# Mutating a minibinder against an MscS domain protein

The target is a mechanosensitive ion channel MscS domain protein from Candidatus Falkowbacteria bacterium.

Target sequence: MAVAFAAKDALANVFGSLVIVLDKPFKIGDWITANGVEGVVEEISFRSTCVRTFPQELVYIPNSLLSNTPITNFTARQKRRIDFTLGLTYSSTQEQIADFIQRMKDYLSNHPDIYPDVIRVHFINYGASSLDIRVTCYARTGDHVKYLDVLNDVNLAVLELLKKSGVSCAFPSTSVYFETPLHKTAATQAPFPIEEKAKL

Starting binder, 76 residues: DDEEDKDEILEQVKKIMREFIDDLKEEVKKDGGEEEAKKLFYAVLEIMVELLKGYGYDEEKIESVKEELMEAFKED

Co-folded model of the target and the binder:
């Protein structure tokens, strides 16, 4: 009877192990999470898969369980998220901001290494020192070095597009209040407004 | 390429099956049941063959792997 009980479990686990090797939801060396276990796959045997957790524990997961549970494979990422916020100066006009947003969307849509179907560029917030534009898109890569190359392209393009739209990145600023007018200040109708209120 | 990847997968399949064979042999040494172990081995071997066919592996390679594992099971 011992072989008969082992046979049922052995069939389920051997089948699970063969499917894992053939379908390759993960491989040795992958960083995965499954059923509350997170770590790096060290071994796939006929009965179980061994995962080394980040605290360095070894967890043996039955292959039959892995066949029937959702597996997140962090190593098999096919795309990488690019997500940042630009703070533009309060001197930026509505027309300038709208122009920058459109130029940014056009650039990202036409970049060969960026997915065009999830591009978000929005004016999201009146910040303490800045008008905040959030940019979200995805690079067509899971590779870290290639991701950094795409990120570099985007960051350099931001500099050019800011220039084309006539807007600038904001610096942290403090408002200065003058309770009496300064003597001999030549007020032209020009173009040097005090931009910001105190941040603290 | 694809053919090299399939050859590596077949080596992993063989490794898994050899581990299973070794486990069966240890259970037989402990508890007996040689005929039950033999039936189980051939059942699992047939599952392996059908999975490999379903994944599009070459039948000559499947037969070669099958024969190698049958020989491994018969070894001491």

All structures and binding outcomes here come from computation, and none is measured.

## Step 1: Q12W, D23E, E36L, Y55M

This variant is predicted to engage the target far less strongly than the starting binder, our first incumbent. The original side chains touch target V21, F46, R47, V3, L22 and D23. The mutant cannot be placed reliably, so the loss cannot be traced to any one mutation.

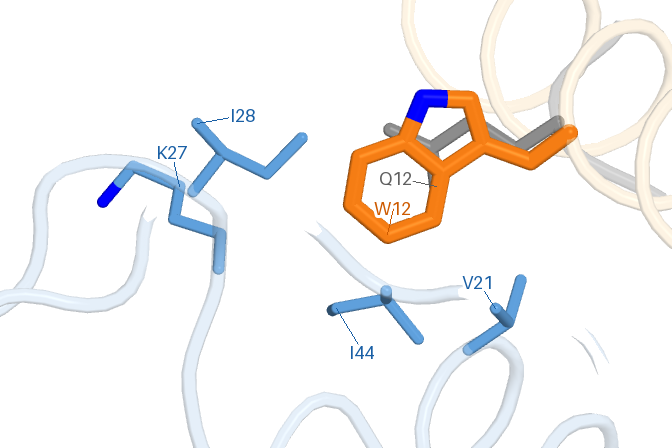
Q12W near target V21, K27, I28 and I44, with the old side chain gray, the new one orange and target residues blue. Each close-up shows one of several predicted models, with close polar atoms joined by dashes; only those that persist from model to model count as bonds in the text.

## Step 2: V13W, D23F, G32W, E36T

With these mutations, predicted binding weakens sharply, again without a trustworthy pose. Binder V13 normally rests on target L18, where tryptophan might be too bulky. Binder D23 also gives up the charge that pairs with target R47.

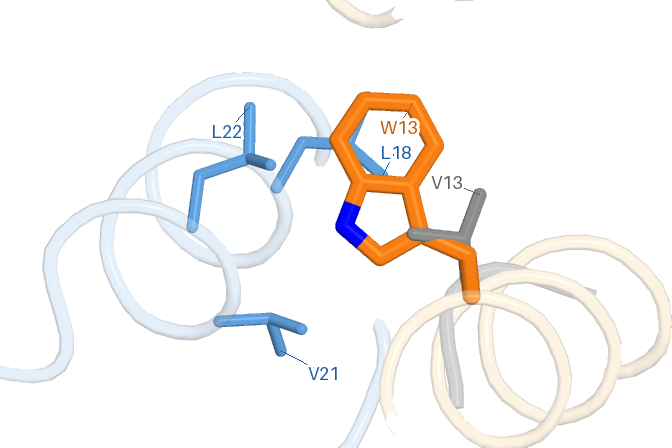
V13W beside target L18, V21 and L22.

## Step 3: D23S

D23S leaves the modelled hold neither clearly tighter nor looser, so the incumbent stays. Like aspartate, this helix 1 serine touches target F46, but it hydrogen-bonds to target R47 in place of the salt bridge. The negative charge looks dispensable.

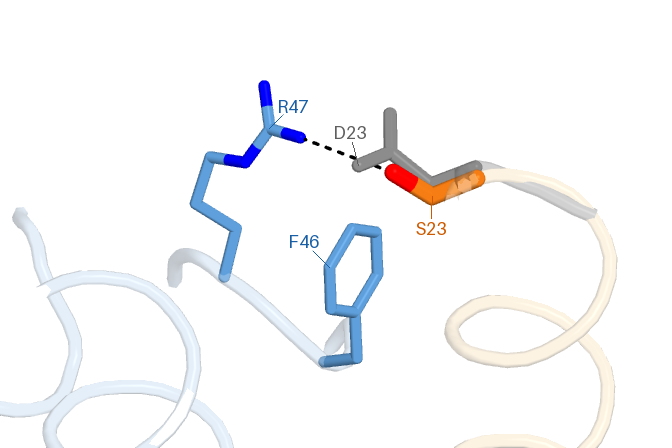
D23S with target F46 and R47.

## Step 4: I16L, F20T, L40M

With these introduced, predicted affinity falls steeply. In the incumbent, binder I16 and F20 together cover target V14, S17, V21 and F46, while binder L40 meets target A7 and L11. No dependable pose emerges, though disturbing that largely hydrophobic patch is a plausible cause.

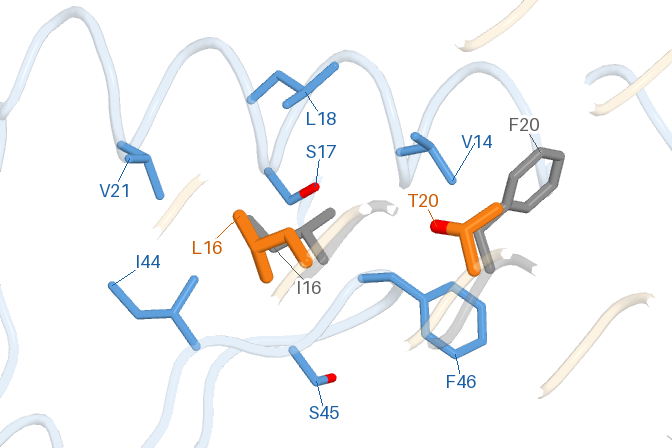
I16L and F20T near target V14, S17, V21 and F46.

## Step 5: I9N, L51I, Y57G

Predicted affinity shows no real departure from the incumbent, which remains. Binder N9 hydrogen-bonds to target K24, which isoleucine only leans on, and binder I51 keeps leucine's contacts with target F15 and L18. Glycine in the binder's loop loses tyrosine's contact with target L22, but binder N9 and V13 now reach that residue, perhaps compensating.

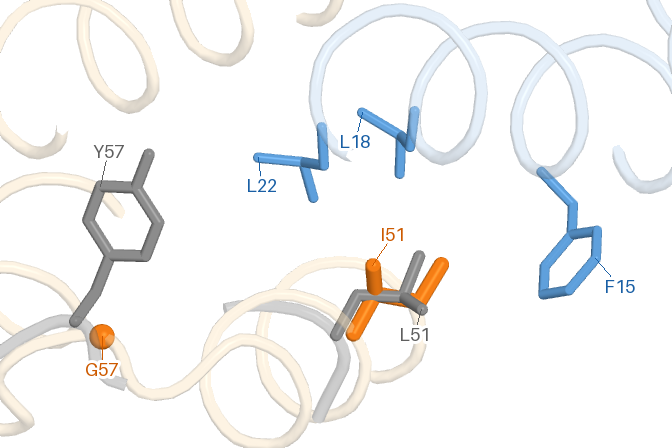
L51I and Y57G with target F15, L18 and L22.

## Step 6: L40M, M48V, Y55H

These mutations appear to impair predicted binding. Each helix 2 replacement keeps its main partners, and binder H55 still hydrogen-bonds to target D23. Elsewhere, binder F20, E36 and V44 lose touch with target F46, V3 and V14, respectively, suggesting a poorer overall fit.

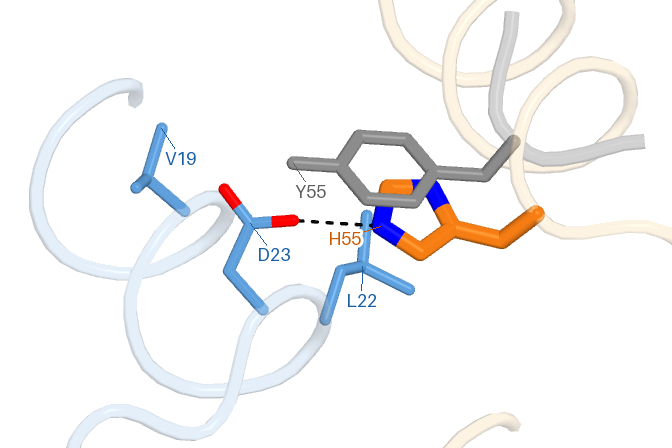
Y55H near target V19, L22 and D23.

## Step 7: L40P, V44A, I47F

This variant is predicted to engage the target more strongly and becomes the incumbent. Binder I47 touches only target F15, whereas phenylalanine spans F15, L18 and V19. Binder A44 merely grazes the surface, and P40 keeps leucine's contacts with target A7 and L11.

Binder F20 also gains target A10 and L11. Smaller side chains at 40 and 44 may let the helices settle against this nonpolar face, but the three contributions cannot be separated.

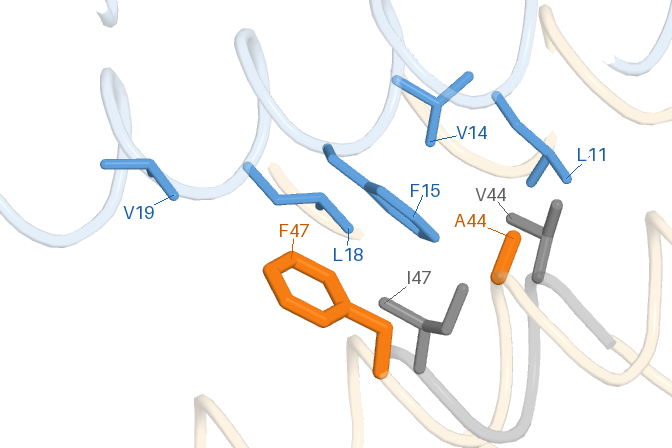
I47F and V44A against target L11, V14, F15, L18 and V19.

## Step 8: I16V, D23Y, L24A, Y57L

With this set, computed binding weakens greatly. Binder V16 trades target V21 for L18, while A24 and L57 make no lasting contact. Binder Y23 reaches target A10 but gives up the salt bridge to target R47. Since step 3 tolerates losing that bridge, reduced packing seems the likelier cause.

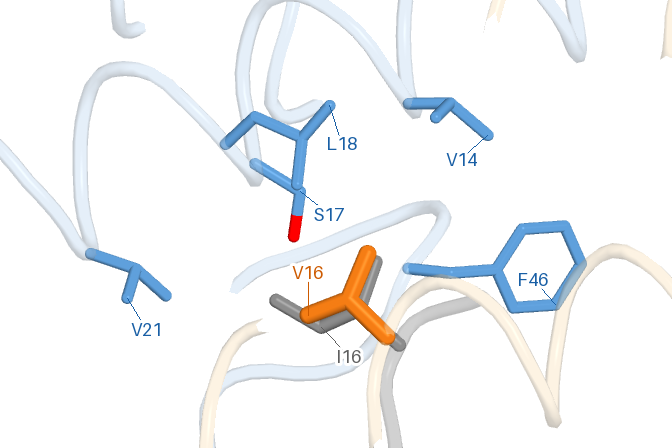
I16V among target V14, S17, L18, V21 and F46.

## Step 9: I16Q, F20L, V28I, A37M

The predicted hold is much looser, and no reliable pose results. Binder V28 and A37 have little target contact to lose. I16Q and F20L are more suspect, putting a polar amide and a smaller side chain where hydrophobic residues meet target F46.

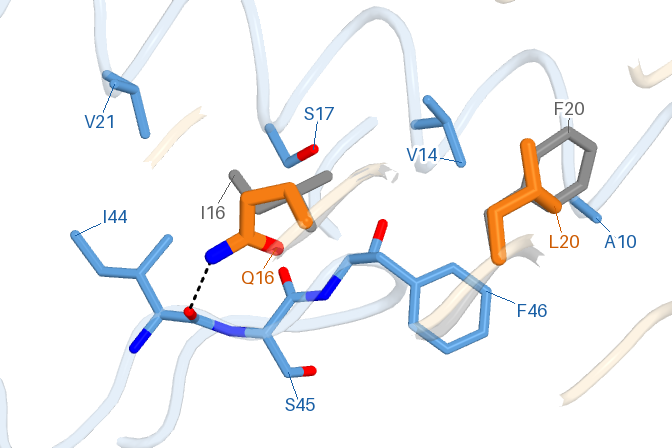
I16Q and F20L near target A10, V14, S17, V21 and F46.

## Step 10: I9T

With I9T introduced, predicted affinity rises, and the mutation is carried forward. Isoleucine, early in helix 1, rests against target L22 and K24. Threonine touches target V21 and L22 and hydrogen-bonds to K24, while binder V13 gains target L22. A methyl plus a hydroxyl probably suits this boundary between nonpolar and charged surface.

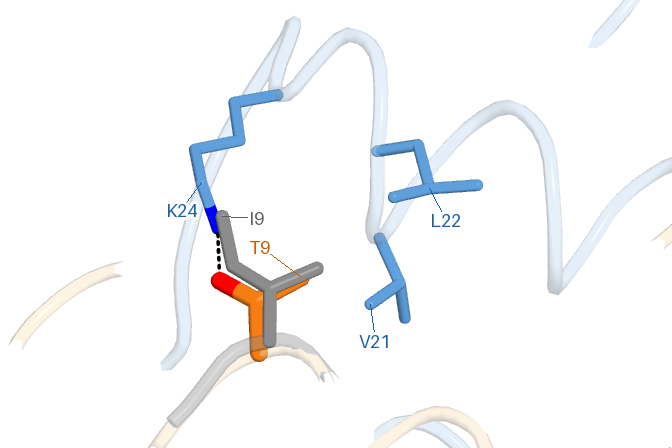
I9T beside target V21, L22 and K24.

## Step 11: I16A

I16A brings a large decline in predicted affinity from the incumbent. Isoleucine fits against target S17, V21 and F46, whereas alanine only brushes V14, S17 and F46. This lone mutation shows that the side chain matters in the model, probably by filling the space between the target's helix and its F46 loop.

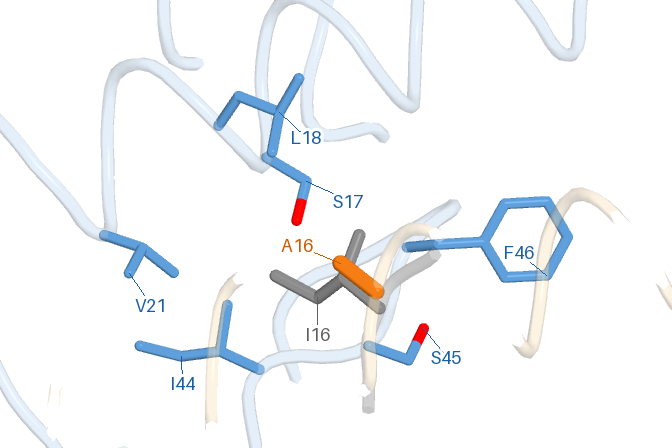
I16A among target S17, L18, V21 and F46.

## Step 12: T9V, F20L, F47W

This trio appears to impair modelled binding severely. Binder V9 lacks the hydroxyl that bonds to target K24, and binder L20 no longer reaches target A10 or L11. Binder W47 keeps target F15 and picks up L11 but leaves L18 and V19. Any of these losses could contribute.

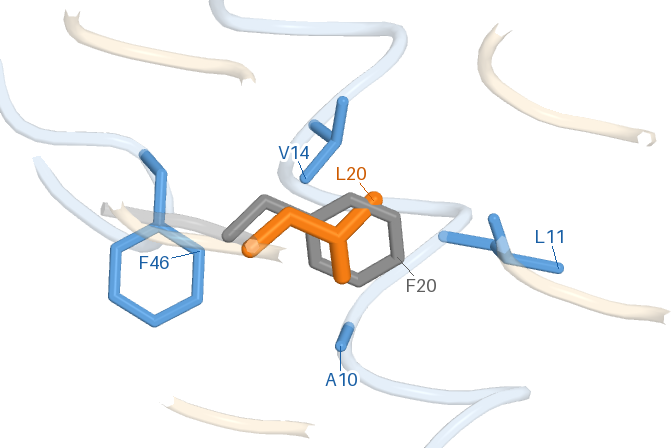
F20L with target A10, L11, V14 and F46.

## Step 13: E19K, D31H, F47M, L51T

This variant is predicted to engage the target far less strongly than the incumbent. Binder K19 loses glutamate's hydrogen bond to the target F46 backbone, and position 31 still makes no steady contact. Binder M47 and T51 both let go of target L18 and V19, probably leaving that hydrophobic stretch poorly covered.

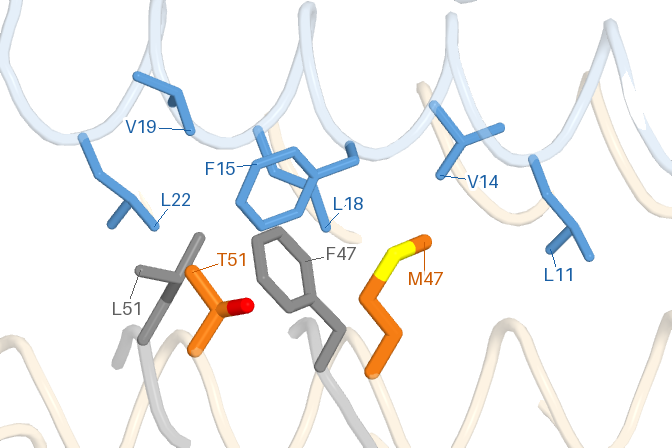
F47M and L51T near target F15, L18, V19 and L22.

## Step 14: V13I, E19N, D31T

With these mutations, predicted binding weakens. Binder I13 adds target V21 to valine's contacts, and binder T31 just grazes target V3. However, binder N19 drops the hydrogen bond to the target F46 backbone, as lysine does, and binder L51 loses target V19. Those losses may outweigh the extra packing.

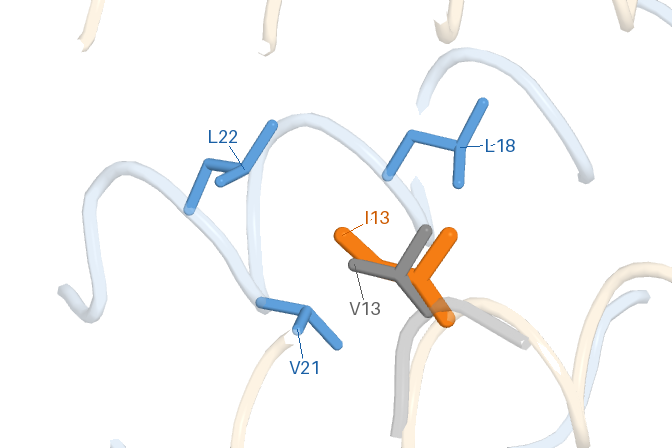
V13I against target L18, V21 and L22.

## Step 15: D23N, A44G, F47W

The computed hold is looser. Binder N23 keeps target F46 without the salt bridge to R47, and binder G44 only skims target L11. Binder W47 touches just target F15, again missing L18 and V19, which suggests that ring shape matters more than bulk.

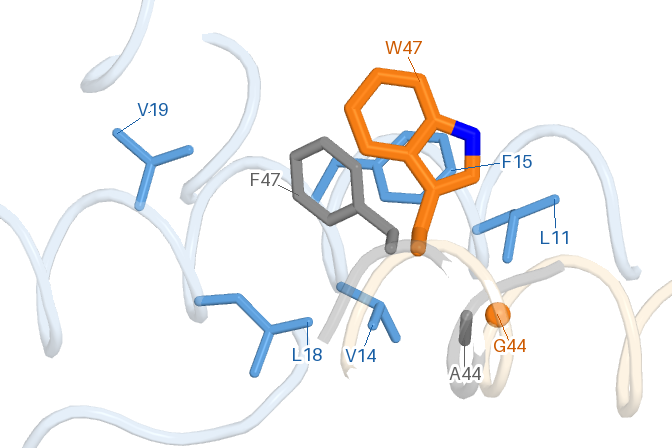
F47W and A44G near target L11, F15, L18 and V19.

## Step 16: F20Y, D23Y, L51K, Y55N

With these introduced, predicted affinity rises, and all four are kept. Binder Y20 retains phenylalanine's contacts with target L11, V14 and F46 and hydrogen-bonds to the target A7 backbone. Binder Y23 gives up target R47 but covers A6, A10 and F46 and bonds to the A6 backbone. Small alanines plausibly leave that backbone accessible.

On helix 2, K51 leaves target L18 and V19, keeps L22 and forms a salt bridge with target D23, which binder N55 now only brushes. D23Y also appears in step 8's much weaker variant, without the backbone bond, so its value may depend on its neighbours.

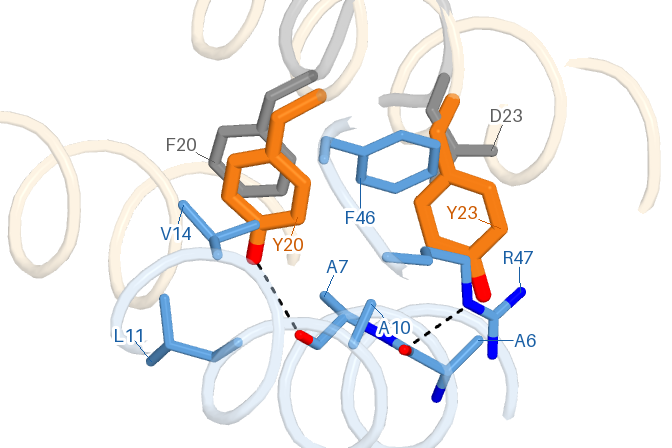
F20Y and D23Y with target A6, A7, A10, L11, V14 and F46.

## The final design

Step 16 gives the best design overall, with a confidently modelled interface and predicted binding far stronger than at the start. It carries I9T, F20Y, D23Y, L40P, V44A, I47F, L51K and Y55N.

Final binder: DDEEDKDETLEQVKKIMREYIDYLKEEVKKDGGEEEAKKPFYAALEFMVEKLKGNGYDEEKIESVKEELMEAFKED

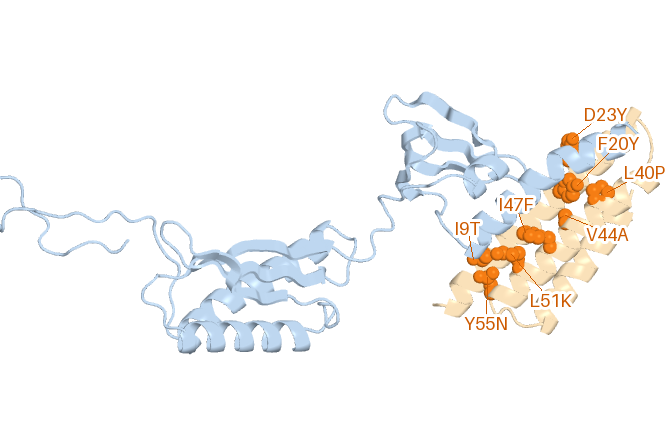
The final complex, with the target pale blue, the binder pale orange and side chains that differ from the start as orange spheres.

## What this target wants

The predictions favor hydrophobic coverage of the target helix from A7 to L22 and of loop residue F46. On the binder, that means isoleucine at 16, phenylalanine or tyrosine at 20, and phenylalanine at 47, with compact P40 and A44 alongside.

Around this core they favor well-placed polar groups: binder T9 for target K24, E19 for the F46 backbone, Y20 and Y23 for the A7 and A6 backbone, and K51 for target D23. The salt bridge to target R47 looks optional.

The predictions argue against replacing binder I16 or E19, shrinking the ring at 20, or putting tryptophan or methionine at 47. Among these preferences, only the gain from I9T, the cost of I16A and the tolerance of D23S rest on single mutations; the others are inferred from combinations.